The target was a tail assembly chaperone from Actinomycetes, possibly just one domain of it: MALLSKDQITAADDRKWEDVPVPEWGGTVRLLGMSGTERNAYQSSLVVLGHDGKPQRMNMADQLAKLVAKCLVGEDYERLFTDKEVKALGAKNGAVLERLGKIAQRLSGLRKEDMEDAEGKSEPTPSDASTTG

The starting binder was an antibody Fv: VH: EVQLQESGPSLVKPSQTLSLTCSVTGDSVTSTRWSWIRKFPGNKLEYMGYISSSGNARYHPSLKSRISITRDTSKNQHYLQLSSVTTEDTATYYCANSSLEYWGEGTLVTVSA VL: DIVLTQSPATLSVTPGDSVSLSCRASQSVRNNLHWYQQKSHESPRLLIKYATELLSGIPSRFSGSGSGTDFTLSINSVETEDFGMYFCQQSRQRIQTFGGGTKLEIK

The predicted pose of the binder on its target:
């Protein structure tokens, strides 16, 4: 069995992505998972938290807007919002940002577990049974 | 409506560089990504790569060392260069938009001594 | 990379027959599977996008079904203009891939 070469590893298209319906915005968006470098940078940015130095949940919309901006791409897989445009994205519906952020976390491998899926409020589980596009 | 047209030489000698132009009308070359695809004798299609709206290119791994996709925004054109060609690069070359809905007419490039 | 396997390689039919063409992906592409027709000396023509969405201007005798790894293009009552090559294509990856094609020919 042959091991992968450096060139094969470098060339591999290993970033997950997903098209997500957003009826609140009248269409569908594309989310592309972060690279390892982008993920580490994002995780480091969360360190600005409570005055005692412990991680605390900040305003969810602000944290999720930052994450969504790194993952929200067009048909060409290029980001639609830069890091400087996070404030503009953060002005959008907070529930939409939360939904997109959870998907972005899953695509990027940020969570140790998929909390929504693991806690399974849905019975048939399937967000698809709840008609995801 | 988006229209695309390939142009360039139909015959290239081995070891030379194949250079093709795609002229885009009805859309801007900066509005989305633009793709190159080729069809080999025997009806095999290969997605060669694309240039993104921001001008970054991404290539099929088998071509990475030999391929370049660039653009000229003032002419609304994008370009394919494939270096060190062999007879195995004989194919019909197409440009297409991001969704591969709009294709050029295609141009046959023969690599022969 | 994701390999798309089309079958059969050749399908010989009489106009008026109904046919189904198969495309199987080596790993899930969800609904990111598209169907093209290519006649001799023509560019590929997109028929169906996202497995089931018929493009405007394509006759309703064409339809697509499937998701994940197993996809079908159906032509109800083949017409003489339908003969040619049919390709599936996946867009799950940024560098996309095509199936090897099915030739639909007159019997």
């Amino acid at each position: 069995m042959a091991l992968l070469s450096k060139d094969q590893i470098t060339a591999a298209d290993d970033r997950k992505w997903e098209d997500v319906p957003v009826p609140e915005w009248g269409g569908t968006v594309r989310l592309l998972g972060m690279s390892g470098t982008e993920r580490n940078a994002y995780q480091s940015s969360l360190v600005v938290l409570g005055h005692d130095g412990k991680p605390q949940r900040m305003n969810m919309a602000d944290q999720l807007a930052k994450l969504v901006a790194k993952c929200l791409v067009g048909e060409d897989y290029e980001r639609l919002f830069t890091d400087k445009e996070v404030k503009a994205l953060g002005a959008k519906n907070g529930a939409v940002l939360e939904r997109l952020g959870k998907i972005a976390q899953r695509l990027s491998g940020l969570r140790k577990e998929d909390m929504e899926d693991a806690e399974g409020k849905s019975e048939p589980t399937p967000s698809d049974a709840s008609t995801t596009g | 409506e988006v229209q695309l047209q390939e142009s360039g030489p139909s015959l290239v000698k081995p070891s030379q560089t194949l250079s093709l132009t795609c002229s885009v009308t009805g859309d801007s070359v900066t509005s989305t990504r633009w793709s190159w695809i080729r069809k080999f004798p025997g009806n095999k299609l290969e997605y060669m790569g694309y240039i993104s709206s921001s001008g970054n290119a991404r290539y099929h791994p088998s071509l990475k060392s030999r391929i370049s996709i660039t653009r000229d925004t003032s002419k609304n054109q994008h370009y394919l260069q494939l270096s060190s060609v062999t007879t195995e690069d004989t194919a019909t070359y197409y440009c297409a938009n991001s969704s591969l809905e709009y294709w050029g007419e295609g141009t046959l490039v023969t690599v022969s001594a | 990379d994701i390999v798309l396997t089309q079958s059969p390689a050749t399908l010989s039919v009489t106009p008026g027959d109904s046919v189904s063409l198969s495309c199987r992906a080596s790993q899930s592409v969800r609904n990111n599977l598209h169907w093209y027709q290519q006649k001799s000396h023509e560019s590929p023509r997109l028929l169906i996008k996202y497995a089931t969405e018929l493009l405007s201007g394509i006759p309703s005798r064409f339809s697509g079904s499937g998701s994940g790894t197993d996809f079908t293009l159906s032509i109800n009552s083949v017409e003489t203009e339908d003969f040619g090559m049919y390709f599936c294509q996946q867009s799950r990856q940024r560098i996309q891939t095509f199936g090897g094609g099915t030739k639909l020919e007159i019997k």

The site comprised two stretches of the target. One ran from helical Ala11 through loop residues Asp13 and Arg15 to a strand bearing Trp17 and Asp19. The other was the acidic loop Glu75, Asp76, Tyr77 and Glu78. VL mainly faced the first and VH the second. Residues are numbered sequentially along each chain, and those without a VH or VL label belong to the target. Nothing was measured at the bench: the structures were predicted, and each effect was judged by how a model rated the interface.

Round 1 combined VL p.Arg30Tyr and VL p.Arg94Ile. VL Arg30 had formed a salt bridge with Glu18, while VL Arg94 had formed one with Asp13 and rested against Tyr77, close to the like charge of Arg15. Predicted affinity fell sharply, and the starting design remained the incumbent. The variant could not be placed reliably on the target. Removing two salt bridges at once was a plausible cause.

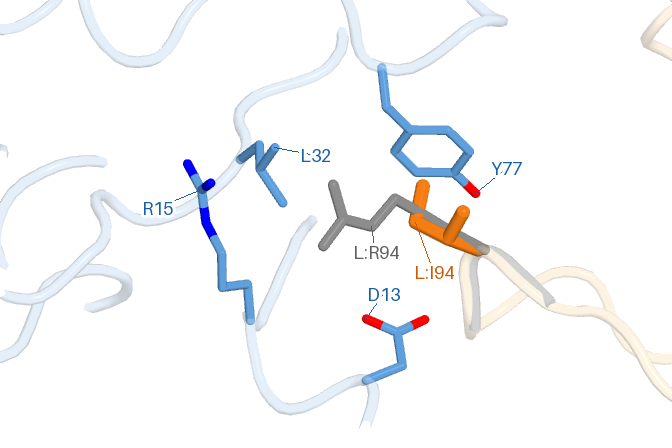
VL p.Arg94Ile is overlaid on the earlier pose near Asp13, Arg15, Leu32 and Tyr77, with the old side chain gray, the new one orange and target residues blue. Each close-up shows one of several predicted models, with close polar atoms joined by dashes; only those that persist from model to model count as bonds in the text.

Round 2 paired VH p.Ser98Trp, at a serine hydrogen-bonded to Glu75, with VL p.Arg94Ala, at the partner of Asp13. The variant was far inferior by the score. No dependable pose emerged. Alanine could not sustain the salt bridge, and tryptophan may have been too bulky beside Glu75.

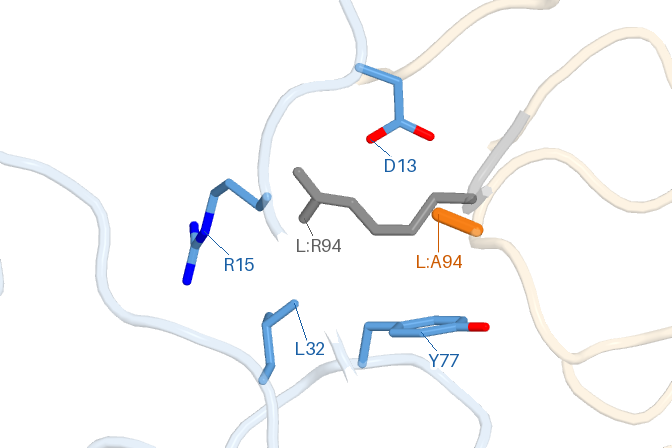
VL p.Arg94Ala is shown with Asp13, Arg15, Leu32 and Tyr77.

In round 3, VH p.Tyr50His changed a residue that had only grazed Asp76 and Tyr77, and VL p.Asn32Ile changed one lying against Trp17. Computed binding went down steeply. The model found no convincing arrangement, so the contacts offered no explanation.

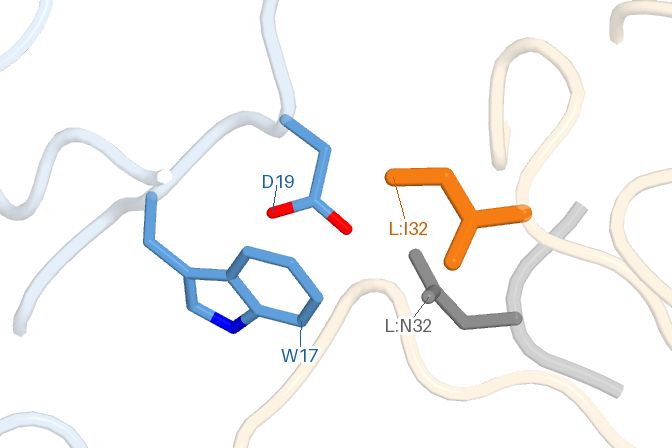
VL p.Asn32Ile is shown beside Trp17 and Asp19.

Round 4 introduced VL p.Asn31Lys and VL p.Asn32Tyr. The first asparagine had made no lasting target contact, and the second had leaned on Trp17. This pair outperformed the incumbent in silico and took its place. VL Tyr32 kept the Trp17 contact and added hydrogen bonds to Asp19, including its backbone, while VL Lys31 found no steady partner. A ring tipped with a hydroxyl seemed suited to spanning an aromatic residue and an acid, although the two replacements were not tested separately.

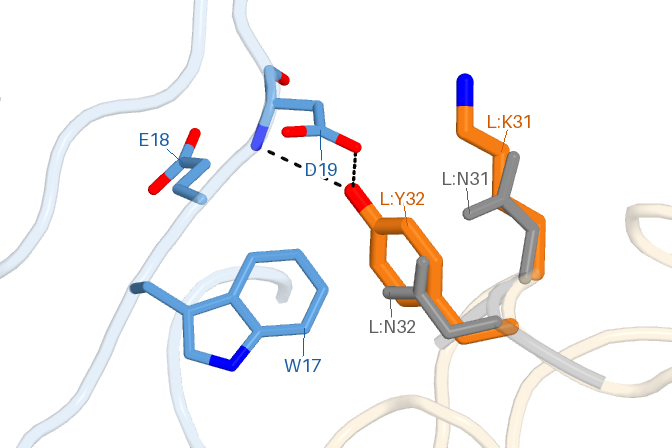
VL p.Asn32Tyr and VL p.Asn31Lys are shown with Trp17, Glu18 and Asp19.

Round 5 tried VH p.Tyr59Asp, at a position without stable target contact, and VL p.Tyr32Asn, which reverted the residue touching Trp17 and Asp19. The result was expected to be a much weaker binder. Its placement was uncertain. Losing the reach to Asp19 may have mattered, but the starting design had docked with asparagine there, so the added VH acid may also have contributed.

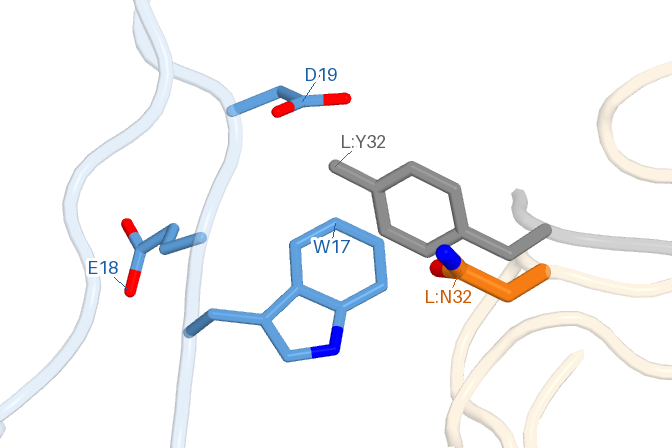
VL p.Tyr32Asn is shown with Trp17, Glu18 and Asp19.

Round 6 replaced two arginines, through VH p.Arg33Met and VL p.Arg30Gly. In the incumbent, VH Arg33 had pressed against Asp76 while lying near the target's own Arg30, and VL Arg30 had paired with Glu18. Predicted affinity rose, and both replacements were carried forward. VH Met33 still touched Asp76, whereas VL Gly30 had no persistent contact. A neutral side chain probably relieved repulsion from the target's Arg30, and the Glu18 salt bridge was dispensable in this combination.

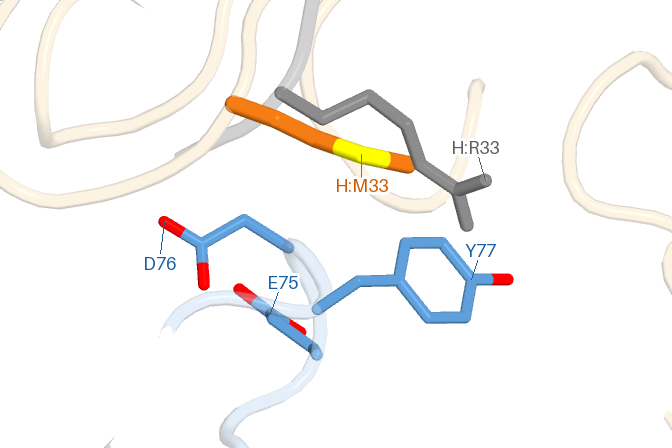
VH p.Arg33Met is shown against Glu75, Asp76 and Tyr77.

Round 7 brought VH p.Ser52Leu and VH p.Arg58Glu. The serine had nestled against Asp76 and Glu78, hydrogen-bonding to the latter, and the arginine had brushed Asp13. The variant badly underperformed in silico. It had no trustworthy pose. Leucine lacked a hydroxyl for Glu78, and glutamate brought negative charge toward an acidic surface, so either could have been responsible.

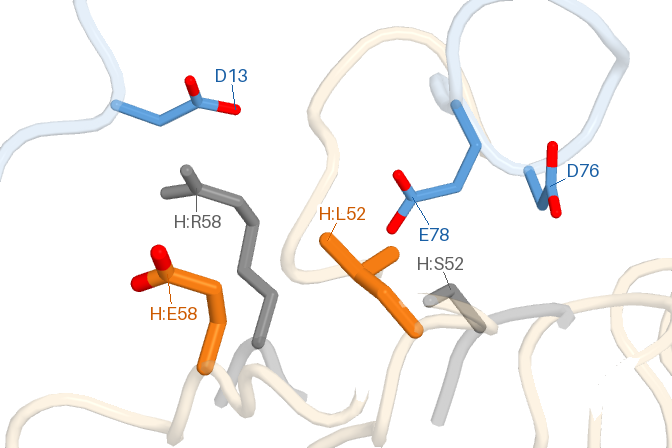
VH p.Ser52Leu and VH p.Arg58Glu are shown with Asp13, Asp76 and Glu78.

Round 8 tested VL p.Ser91Arg and VL p.Arg92Pro. VL Ser91 had lightly touched Trp17 and Tyr77, while VL Arg92 had made hydrogen bonds with Trp17 involving the backbone of each. Computed binding dropped a long way. Both new residues bonded to Trp17 through their backbones, but the pose shifted. VL Tyr32 lost its Trp17 packing and one bond to Asp19, though it gained one to that residue's backbone. New contacts with Lys16 and Tyr77 apparently did not make up for the rearrangement.

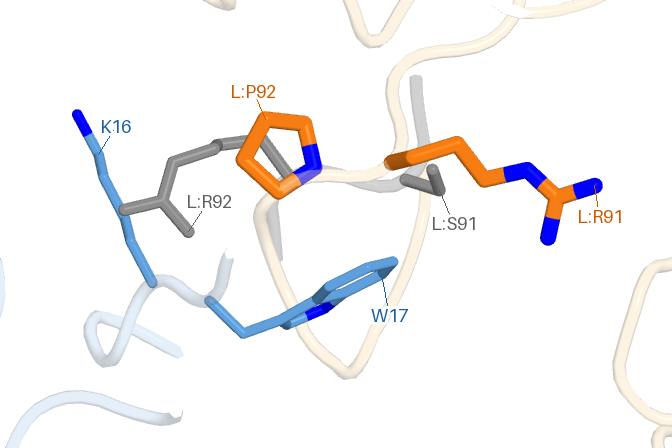
VL p.Arg92Pro and VL p.Ser91Arg are shown near Lys16 and Trp17, with the old binder overlaid on the new pose.

Round 9 joined VH p.Ser54Lys, at a serine that had touched and hydrogen-bonded to Glu78, with VL p.Gln96Pro, at a glutamine with no consistent target contact. The pair was superior by the score and became the incumbent. VH Lys54 lay against Glu78 without the hydrogen bond, and VL Pro96 still had no steady partner. The contacts did not explain the gain, though positive charge beside the acidic loop or a stiffer CDR-L3 might have helped.

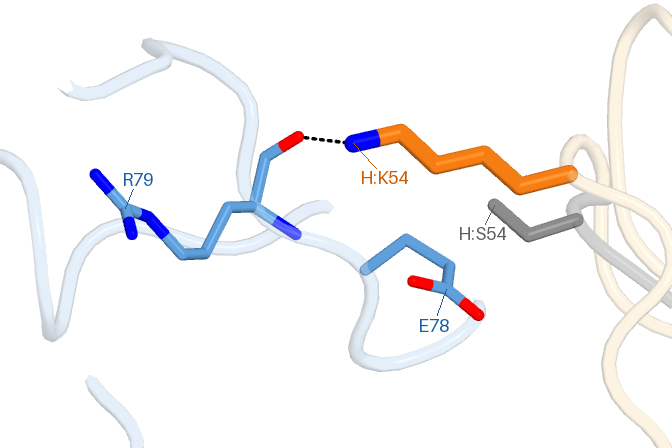
VH p.Ser54Lys is shown beside Glu78 and Arg79.

Round 10 made the replacements VL p.Tyr32Gln and VL p.Arg92Gln. Both old residues had packed against Trp17, with the tyrosine also bonding to Asp19 and the arginine to the Trp17 backbone. Predicted affinity fell heavily. Both glutamines hydrogen-bonded to the Trp17 backbone, but VL Gln32 no longer reached Asp19, and VL Gln92 packed against Lys16 instead of Trp17. Although VL Tyr50 picked up a bond to Asp19, the smaller amides seemed poor substitutes for two broad side chains around the tryptophan.

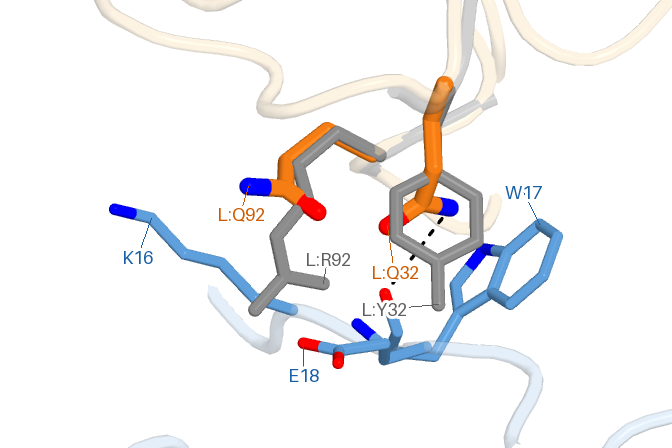
VL p.Tyr32Gln and VL p.Arg92Gln are shown with Lys16, Trp17 and Glu18, with the old binder overlaid on the new pose.

Round 11 combined VH p.Lys54His and VL p.Arg94Trp. The lysine had rested on Glu78, and the arginine had contacted Asp13, Arg15 and Tyr77. This variant was expected to be a weaker binder. VH His54 added a hydrogen bond to Glu78, and VL Trp94 lay against Asp13, Leu32 and Tyr77, but the Asp13 salt bridge was gone. Giving up positive charge at two acids probably outweighed the new contacts and any relief of repulsion from Arg15.

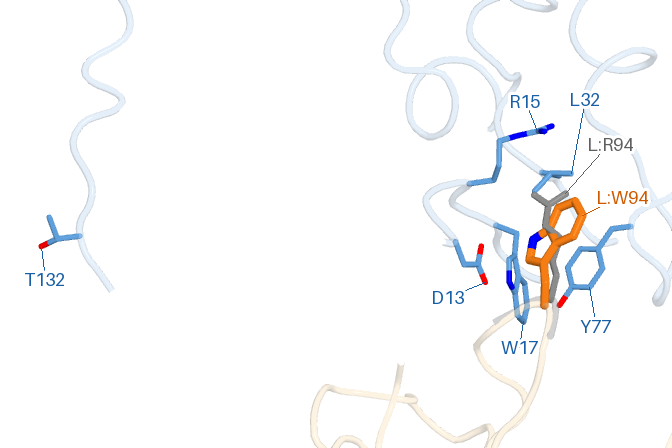
VL p.Arg94Trp is shown among Asp13, Arg15, Trp17, Leu32, Tyr77 and Thr132.

Round 12 involved VH p.Ser52Asn, at the serine between Asp76 and Glu78, and VL p.Arg92Lys, at the arginine lying along Trp17. By the score, the variant was greatly inferior. VH Asn52 preserved the serine's contacts, but VL Lys92 retained only the bond from its own backbone to Trp17. VH Ser53 also lost its backbone bond to Asp76, and VL Tyr32 its packing against Asp19. Charge alone seemed unable to replace arginine's flat guanidinium group, though the larger asparagine may also have disturbed its loop.

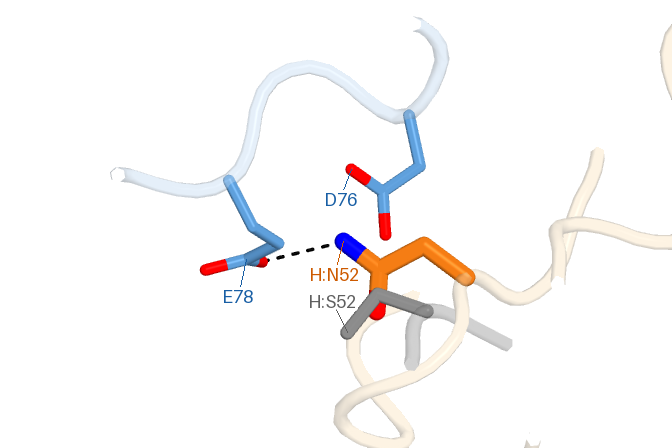
VH p.Ser52Asn is shown with Asp76 and Glu78.

In round 13, VH p.Tyr50Asp altered the residue skimming Asp76 and Tyr77, and VL p.Arg92Ser shortened the partner of Trp17. Computed binding went far down. No credible complex was obtained. Serine was probably too short to cover Trp17, and aspartate may have been repelled by Asp76.

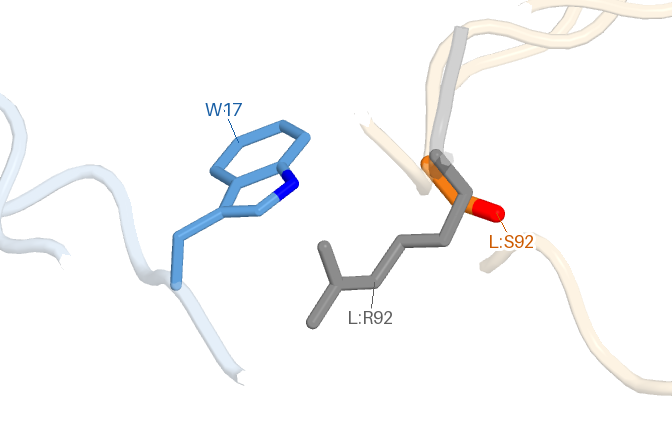
VL p.Arg92Ser is overlaid on the earlier pose beside Trp17.

Round 14 paired VH p.Thr32Ile with VH p.Ser53Thr. The old residues had hydrogen-bonded to Glu75 and Asp76, respectively. The pair underperformed the incumbent in silico by a wide margin. VH Ile32 lost Glu75, while VH Thr53 kept its Asp76 bonds and added packing. Across the interface, VL Tyr32 lost Asp19 and VL Arg92 lost one bond to Trp17, despite extra VH packing on Tyr77. Small changes at the acidic loop appeared to loosen the VL contacts too.

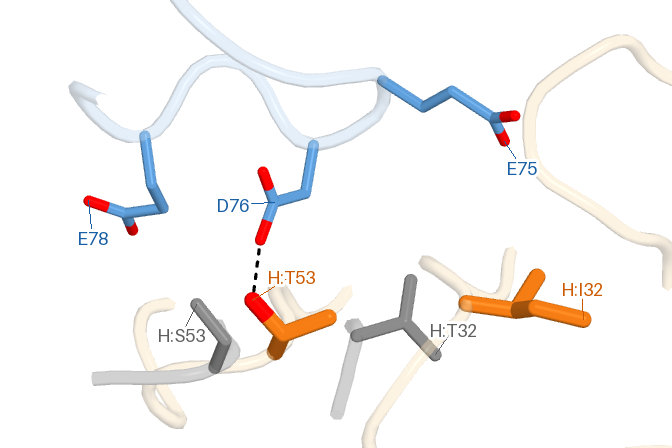
VH p.Ser53Thr and VH p.Thr32Ile are shown with Glu75, Asp76 and Glu78.

Round 15 tried VH p.Ser98Arg, at a serine touching and bonded to Glu75, with VL p.Arg92Glu, again at the partner of Trp17. Predicted affinity plunged. The model could not settle on a pose. Arginine may have been too large for the serine's place despite its complementary charge, and glutamate could not reproduce the guanidinium interactions with Trp17.

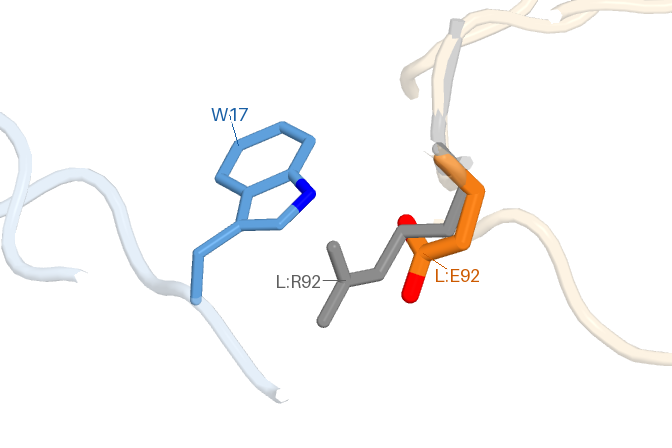
VL p.Arg92Glu is overlaid on the earlier pose next to Trp17.

The best design was therefore the incumbent from round 9: VH: EVQLQESGPSLVKPSQTLSLTCSVTGDSVTSTMWSWIRKFPGNKLEYMGYISSKGNARYHPSLKSRISITRDTSKNQHYLQLSSVTTEDTATYYCANSSLEYWGEGTLVTVSA VL: DIVLTQSPATLSVTPGDSVSLSCRASQSVGKYLHWYQQKSHESPRLLIKYATELLSGIPSRFSGSGSGTDFTLSINSVETEDFGMYFCQQSRQRIPTFGGGTKLEIK

It carried VH p.Arg33Met and p.Ser54Lys, together with VL p.Arg30Gly, p.Asn31Lys, p.Asn32Tyr and p.Gln96Pro. It was expected to be a far stronger binder than the starting design, although its modelled interface was only moderately confident.

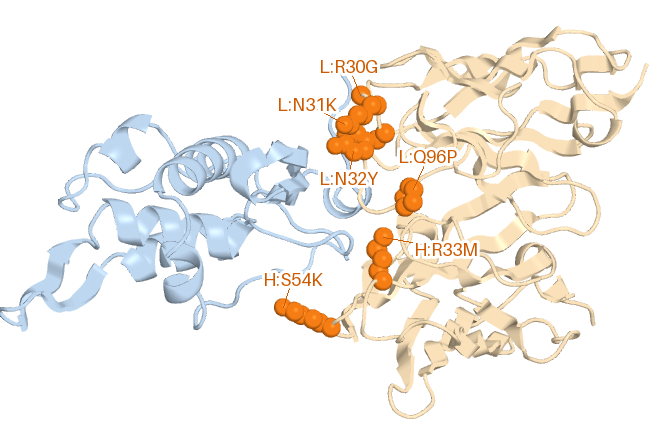
The whole final complex is shown with the target pale blue, the binder pale orange and the side chains that differ from the start as orange spheres.

Because replacements always came in pairs, preferences at single positions remained inferences. On the VL side, the predictions favored tyrosine at VL 32 to span Trp17 and Asp19, arginine at VL 92 to cover Trp17 and bond to its backbone, and arginine at VL 94 to pair with Asp13. At the acidic loop, they favored small hydroxyl side chains: VH Thr32 and VH Ser98 for Glu75, VH Ser53 for Asp76, and VH Ser52 for Glu78, which VH Asn56 also bonded. Neutral methionine at VH 33 and lysine at VH 54 completed that face. The predictions disfavored adding acids, putting bulkier residues at VH 52, 53 or 98, and giving up the side chains that held Trp17, Asp19 and Asp13.